An isoleucine on a helix of the target, with a leucine one turn away, formed a small hydrophobic patch between acidic and polar side chains. The target was a response regulator receiver domain-containing protein from Pelagibacterium luteolum, and its partner was an 87-residue minibinder. All structures and binding effects described here were computed, and none was measured.

Target: MIRVLYVEDESLLAISVEEVMESEGYRVQLAHDGDEGLELASSFNPQIIVTDYMMPRLDGLSMVRKLREAGVTVPVIVTTAVPEESLSPELQEQYDIYLGKPFTDAEIIDALRRFNVTV

Starting binder: SLSREERIEILAEELREELRKRGVNVDDKTIKKFAKAMVLFVEKVKSGSDDVAYLERKLRYIERAARENGFPEDIVKALLAKEIRKQ

Predicted structure:
């Protein structure tokens, strides 16, 4: 199973999207903030990261920058209501796919399928 | 045996009744989503395919979702225990 780390601070939304991903054969670990995301990136060793952007304390793209600085190169999907064109070029370098909120079940699964991740 | 959707509907109804007894307001869409989350967790427990640490982390997420959405902890714990004990 492909391992997905999903970083989302709204817990019921996180559980709902996790079920969609698991129903499509992904193994998912949830993190409720960027600090937990950093911890789980090491212990869970994800093959894909899906993260919200706007979270308290450590936002999702700052989390990804820290992971990149530590040598983590896994593909990243950013999910956010912030328009992509309003993100700085530096922030846009941190993710591979932008997925605007609200998104459908099909849209998140299609985004995940774009990555050629080996089991 | 009951389908997943039937179990969700039954658990959602049990949640509504317990919340009503307490005078707690949660919108019906949220009640249905939470009932689904509980049923999915119970399915993982009963399947026996996941390790204890993984299931404990999932339970913590259910508990966090309950707090965020105003579901009393004792109701959630009681209903989860009941669902796990069912054949």
């Amino acid at each position: 199973m492909i391992r997905v780390l999903y970083v989302e601070d709204e817990s019921l939304l996180a559980i709902s999207v996790e079920e969609v991903m698991e129903s499509e054969g992904y193994r998912v670990q949830l993190a409720h903030d960027g600090d937990e995301g950093l911890e789980l990136a090491s212990s869970f060793n994800p093959q894909i990261i899906v993260t919200d952007y706007m979270m308290p304390r450590l936002d999702g793209l700052s989390m990804v920058r820290k992971l990149r600085e530590a040598g983590v190169t896994v593909p990243v999907i950013v999910t956010t209501a912030v328009p992509e064109e309003s993100l700085s070029p530096e922030l846009q370098e941190q993710y591979d796919i932008y997925l605007g909120k609200p998104f459908t079940d099909a849209e998140i699964i299609d985004a995940l399928r774009r990555f050629n991740v080996t089991v | 045996s009951l389908s997943r959707e039937e179990r969700i509907e039954i658990l959602a109804e049990e949640l509504r009744e317990e919340l009503r007894k307490r005078g707690v307001n949660v919108d019906d869409k949220t009640i249905k989503k939470f009932a689904k989350a509980m049923v999915l967790f119970v399915e993982k427990v009963k399947s026996g395919s996941d390790d204890v640490a993984y299931l404990e982390r999932k339970l913590r997420y259910i508990e966090r979702a309950a707090r965020e959405n105003g579901f009393p902890e004792d109701i959630v714990k009681a209903l989860l225990a009941k669902e796990i004990r069912k054949q």

That patch was the target's I15 and L12, approached by the binder's A37 on helix 2 and A65 on helix 3. On one side, binder R4, K44 and K58 formed salt bridges with target E19, E22 and E18, respectively. On the other, binder Y61, R64 and E68 met the region around target S11 and H32. Each step changed the best design so far, called the parent, and was compared with it.

With Y61->M + A65->F, both on helix 3, the binder was predicted to bind worse. Methionine kept contact with target S11 and L30 but gave up the tyrosine's packing on I15 and H32 and its hydrogen bonds to the A31 and H32 backbone. Phenylalanine lay against target L12, as alanine had. Either lost packing or added bulk could have been responsible.

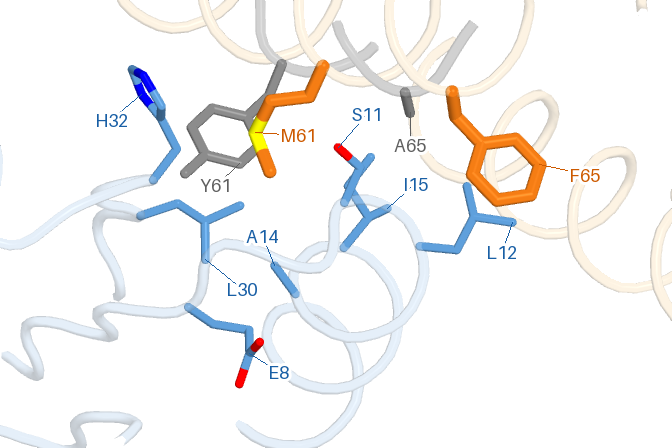
Y61->M + A65->F near target S11, L12, I15, L30 and H32, with old side chains gray, new ones orange and target residues blue. Each close-up shows one of several predicted models, with close polar atoms joined by dashes; the text counts only contacts that most of the models share.

I62->V, on helix 3, was expected to enhance affinity and was carried forward. Both side chains only grazed target I15, and binder Y54 lost its hydrogen bond to target E22. These contacts did not explain the gain.

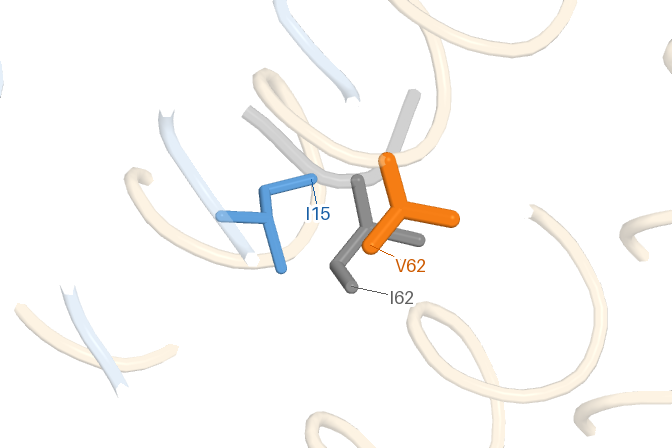
I62->V beside target I15.

R4->L + Y54->F scored below the new parent. Leucine on helix 1 could not keep the arginine's salt bridge to target E19, while phenylalanine on helix 3 settled against target R27 instead of brushing E22. Binder D50 gained a salt bridge to R27, but removing polar groups from the acidic flank may have cost more.

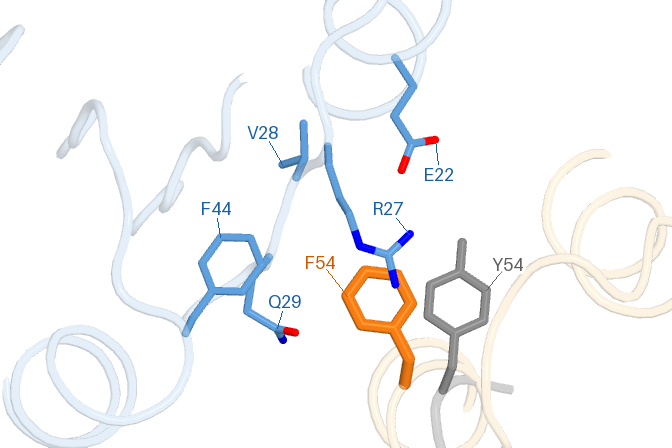
Y54->F near target E22, R27 and Q29.

F34->L + V62->R was predicted to diminish binding sharply. The smaller residue at 34, on helix 2, largely lost its hold on target L12. Arginine packed on target I15 and paired with E18, yet binder R64 and E68 each lost a contact with target S11. The new salt bridge apparently could not offset the loosening around L12 and S11.

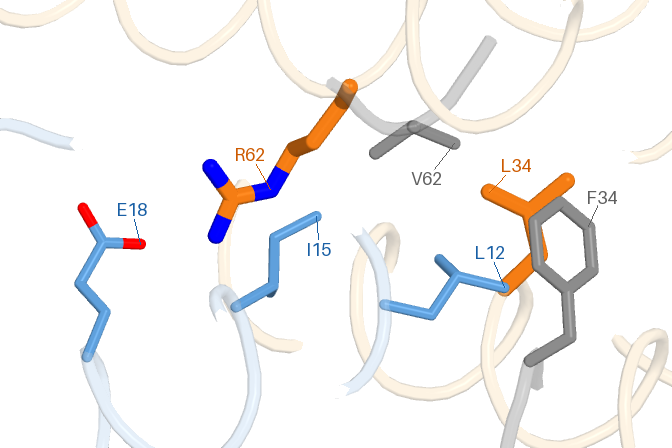
F34->L + V62->R with target L12, I15 and E18.

The helix 2 pair K33->M + A37->L scored far below the parent, and the complex could not be modelled reliably. K33 had only skimmed target L12, whereas A37 had sat against I15, where a leucine may not have had room.

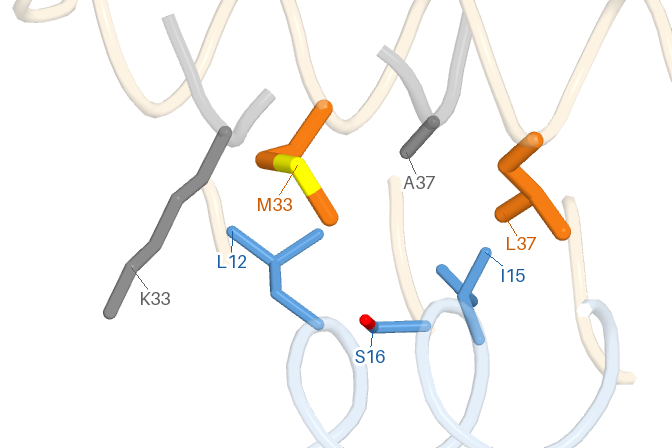
K33->M + A37->L near target L12, I15 and S16.

Shortening a helix 3 side chain with E68->N was expected to reduce affinity. Glutamate had hydrogen-bonded to both the side chain and the backbone of target S11, while asparagine scarcely reached that residue. Binder R64 and A65 also lost their packing on S11, suggesting that reach at position 68 helped seat this end of the helix.

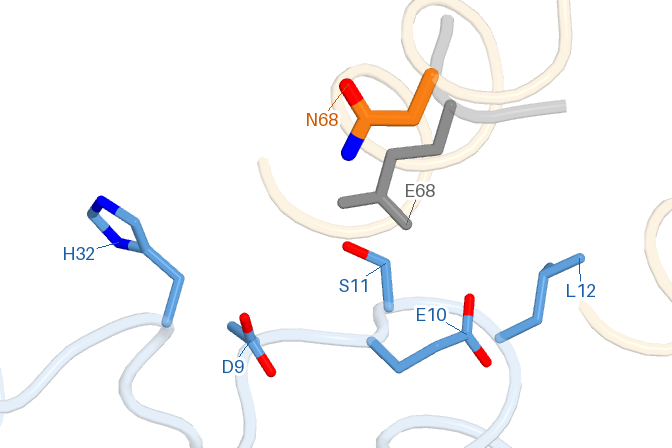
E68->N beside target D9, E10 and S11.

After R64->Q, one turn earlier, the binder was predicted to bind worse. Arginine had lain across target S11 and H32, but glutamine covered only H32. The longer side chain probably suited the span between them.

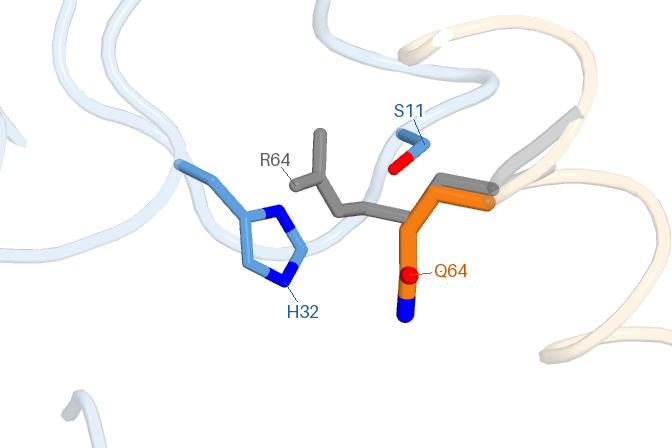
R64->Q with target S11 and H32.

R57->Y + R64->A, both on helix 3, was expected to reduce affinity greatly and left the binding pose uncertain. In the parent, R57 had hydrogen-bonded to target Q29, and R64 had covered S11 and H32. Alanine was presumably too short for that role, although the tyrosine may also have contributed.

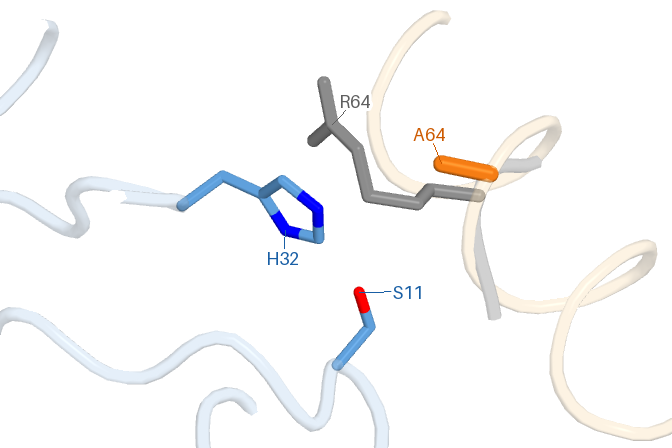
R64->A near target S11 and H32, with the variant laid onto the parent's pose.

R4->Q + A37->L scored far below the parent, with no dependable model of the complex. Glutamine removed the charge that had paired with target E19, and leucine enlarged the residue facing I15. Both variants carrying L37 had now fared badly, which pointed to crowding, though neither tested it alone.

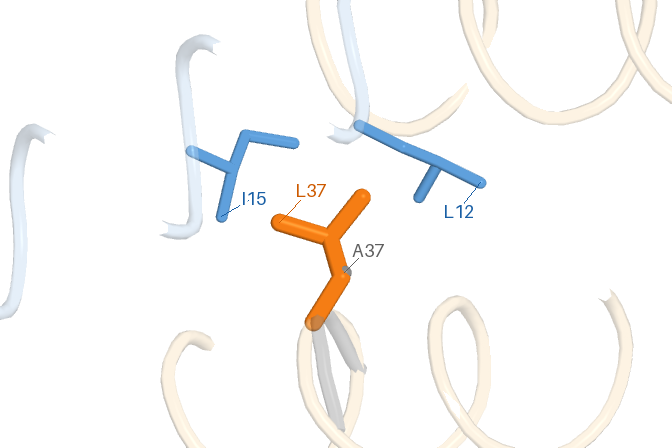
A37->L near target L12 and I15, with the variant laid onto the parent's pose.

On helix 3, K58->V + R64->K was predicted to diminish binding severely. K58 had formed salt bridges with target E18 and E22, whereas valine made no lasting contact. Lysine at 64 left target S11 and H32 for the backbone of D9, and binder E68 lost its hydrogen bonds to S11. Both flanks of the site seemed to suffer, and keeping a positive charge at 64 did not preserve the arginine's contacts.

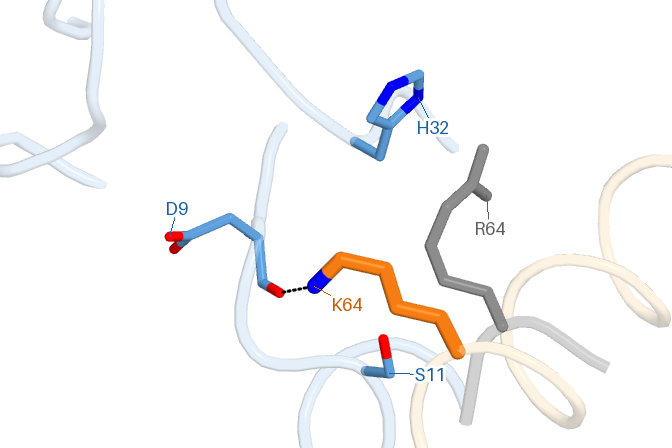
R64->K with target D9, S11 and H32.

The single change A65->V was predicted to bind far worse, and no trustworthy pose emerged. Alanine had nestled against target S11 and L12. Valine branches close to the backbone and is less suited to a helix, so it may have disturbed this close approach.

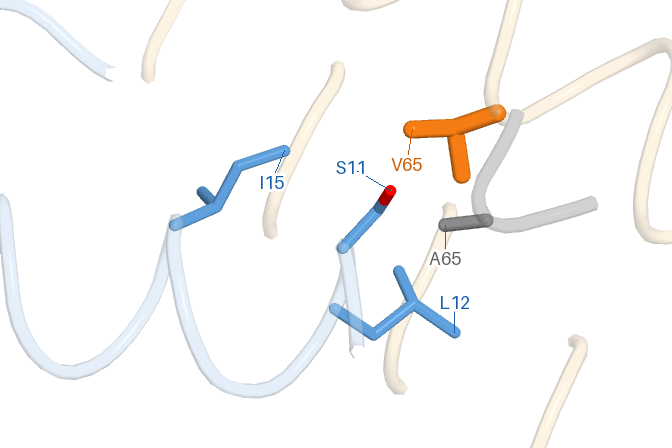
A65->V near target S11, L12 and I15.

R64->Y + E68->P scored far below the parent and also left the pose unresolved. It replaced the arginine covering target S11 and H32 along with the glutamate hydrogen-bonded to S11. Proline, which lacks a backbone NH, may additionally have distorted helix 3.

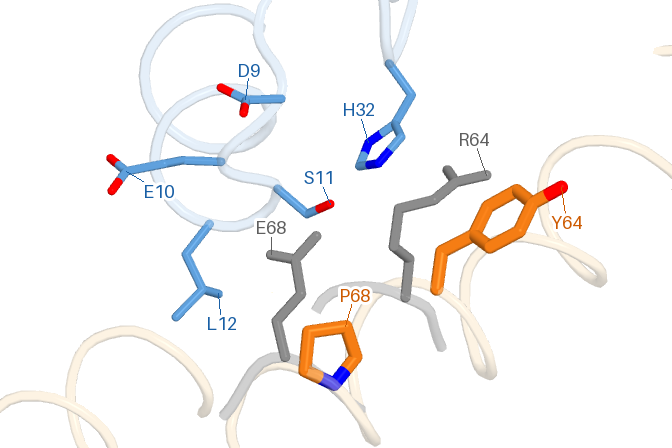
R64->Y + E68->P near target S11, L12 and H32, with the variant laid onto the parent's pose.

R7->K + Y61->T was predicted to boost binding, and both changes entered the parent. Position 7, on helix 1, had no persistent target contact with either side chain. Threonine kept the tyrosine's packing on target I15, L30 and H32 without its backbone hydrogen bonds, and binder Y54 now packed on and hydrogen-bonded to target E22. A compact residue at 61 may have let helix 3 settle better, but the two changes were not separated.

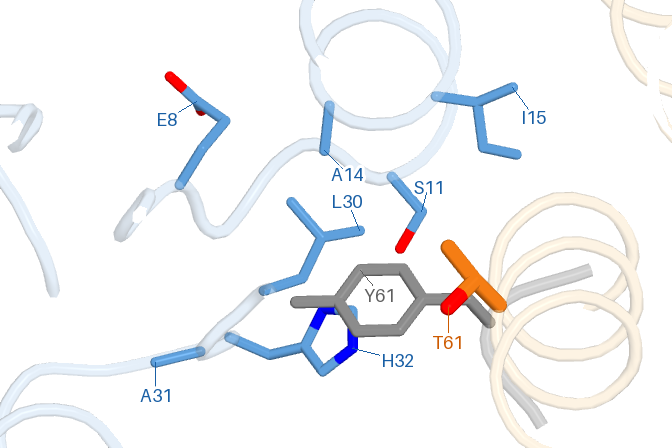
Y61->T with target I15, L30, A31 and H32.

L40->I + E68->Q scored about level with this parent and was not retained. Isoleucine on helix 2 rested on target E19 as leucine had. Glutamine kept the hydrogen bonds to target S11 and added one to the D9 backbone. Set beside the asparagine result, this suggested that length and hydrogen bonding mattered more at 68 than charge.

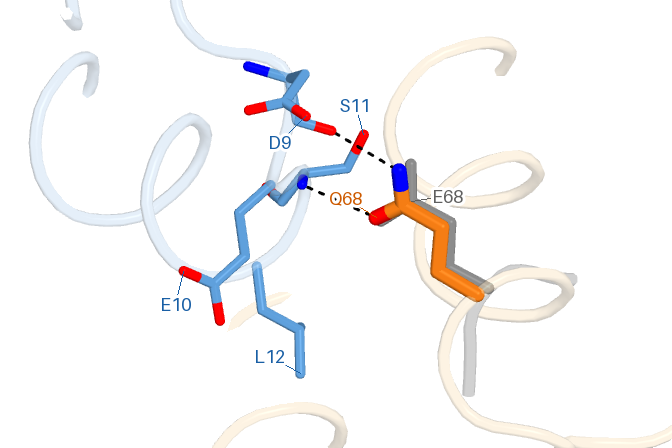
E68->Q with target D9, E10 and S11.

K29->T, on helix 2, was expected to leave affinity essentially unchanged, and the parent stood. Neither side chain engaged the target consistently, in keeping with a position outside the interface.

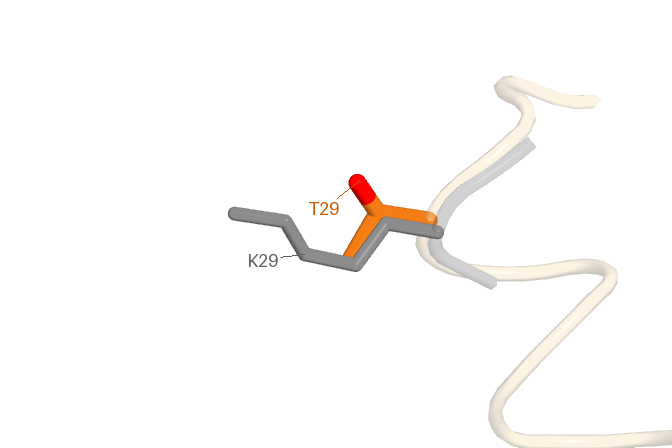
K29->T, with no target residue close enough to be drawn.

With K58->L + R60->K, on helix 3, the binder was predicted to bind much worse. Leucine exchanged the salt bridges to target E18 and E22 for glancing contact with I15 and E18, and binder Y54 lost its packing on E22. Position 60 stayed clear of the target. As with valine earlier, the likeliest cause was a hydrophobic residue where two carboxylates had been paired with a positive charge.

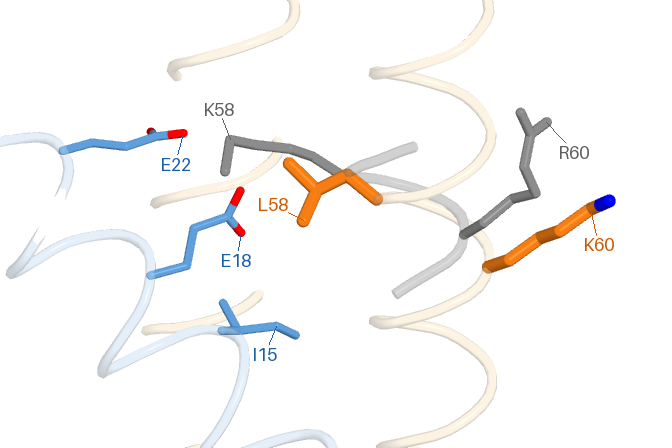
K58->L + R60->K near target I15, E18 and E22.

A65->G was expected to reduce affinity. Without the methyl group, packing on target S11 and L12 dwindled to a light touch, and glycine may also have loosened helix 3. Since valine had fared worse still, the position appeared to fit alanine closely.

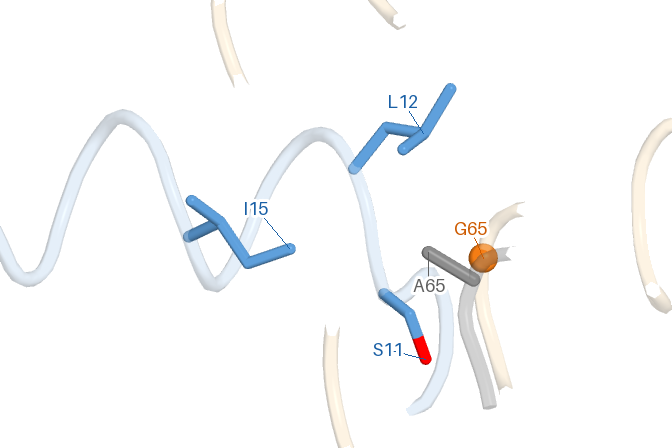
A65->G near target S11, L12 and I15.

The best design overall carried R7->K + Y61->T + I62->V. It was predicted to bind far better than the starting binder, and its interface was modelled with confidence.

Final binder: SLSREEKIEILAEELREELRKRGVNVDDKTIKKFAKAMVLFVEKVKSGSDDVAYLERKLRTVERAARENGFPEDIVKALLAKEIRKQ

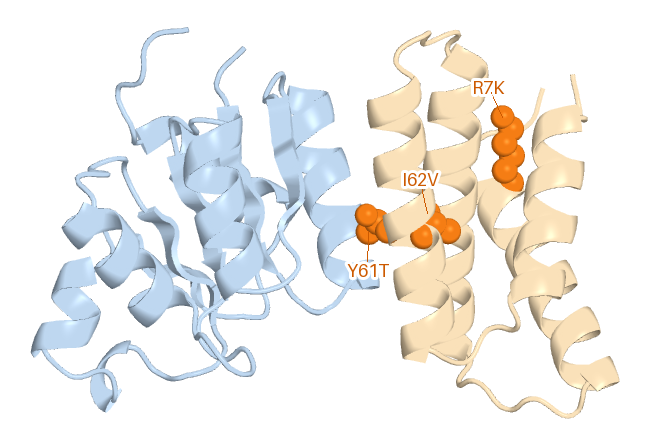
The whole final complex, with the target pale blue, the binder pale orange and the side chains that differ from the start as orange spheres.

Over the target's L12 and I15, the predictions favored a close hydrophobic fit: binder F34 on L12, alanine at 37 and 65, and compact residues at 61 and 62, with T61 also reaching target L30 and H32. Along the acidic flank of target E18, E19 and E22, the favored design placed positive charges at 4, 44 and 58, supported by L40 and Y54, with the clearest evidence for K58. Around target S11 and H32, the predictions preferred arginine at 64 and a long hydrogen-bonding residue, glutamate or glutamine, at 68. They argued against any change of size at 65, shorter side chains at 64 or 68 and, from combined changes only, bulk at 37 or hydrophobic replacements for the charges facing the glutamates.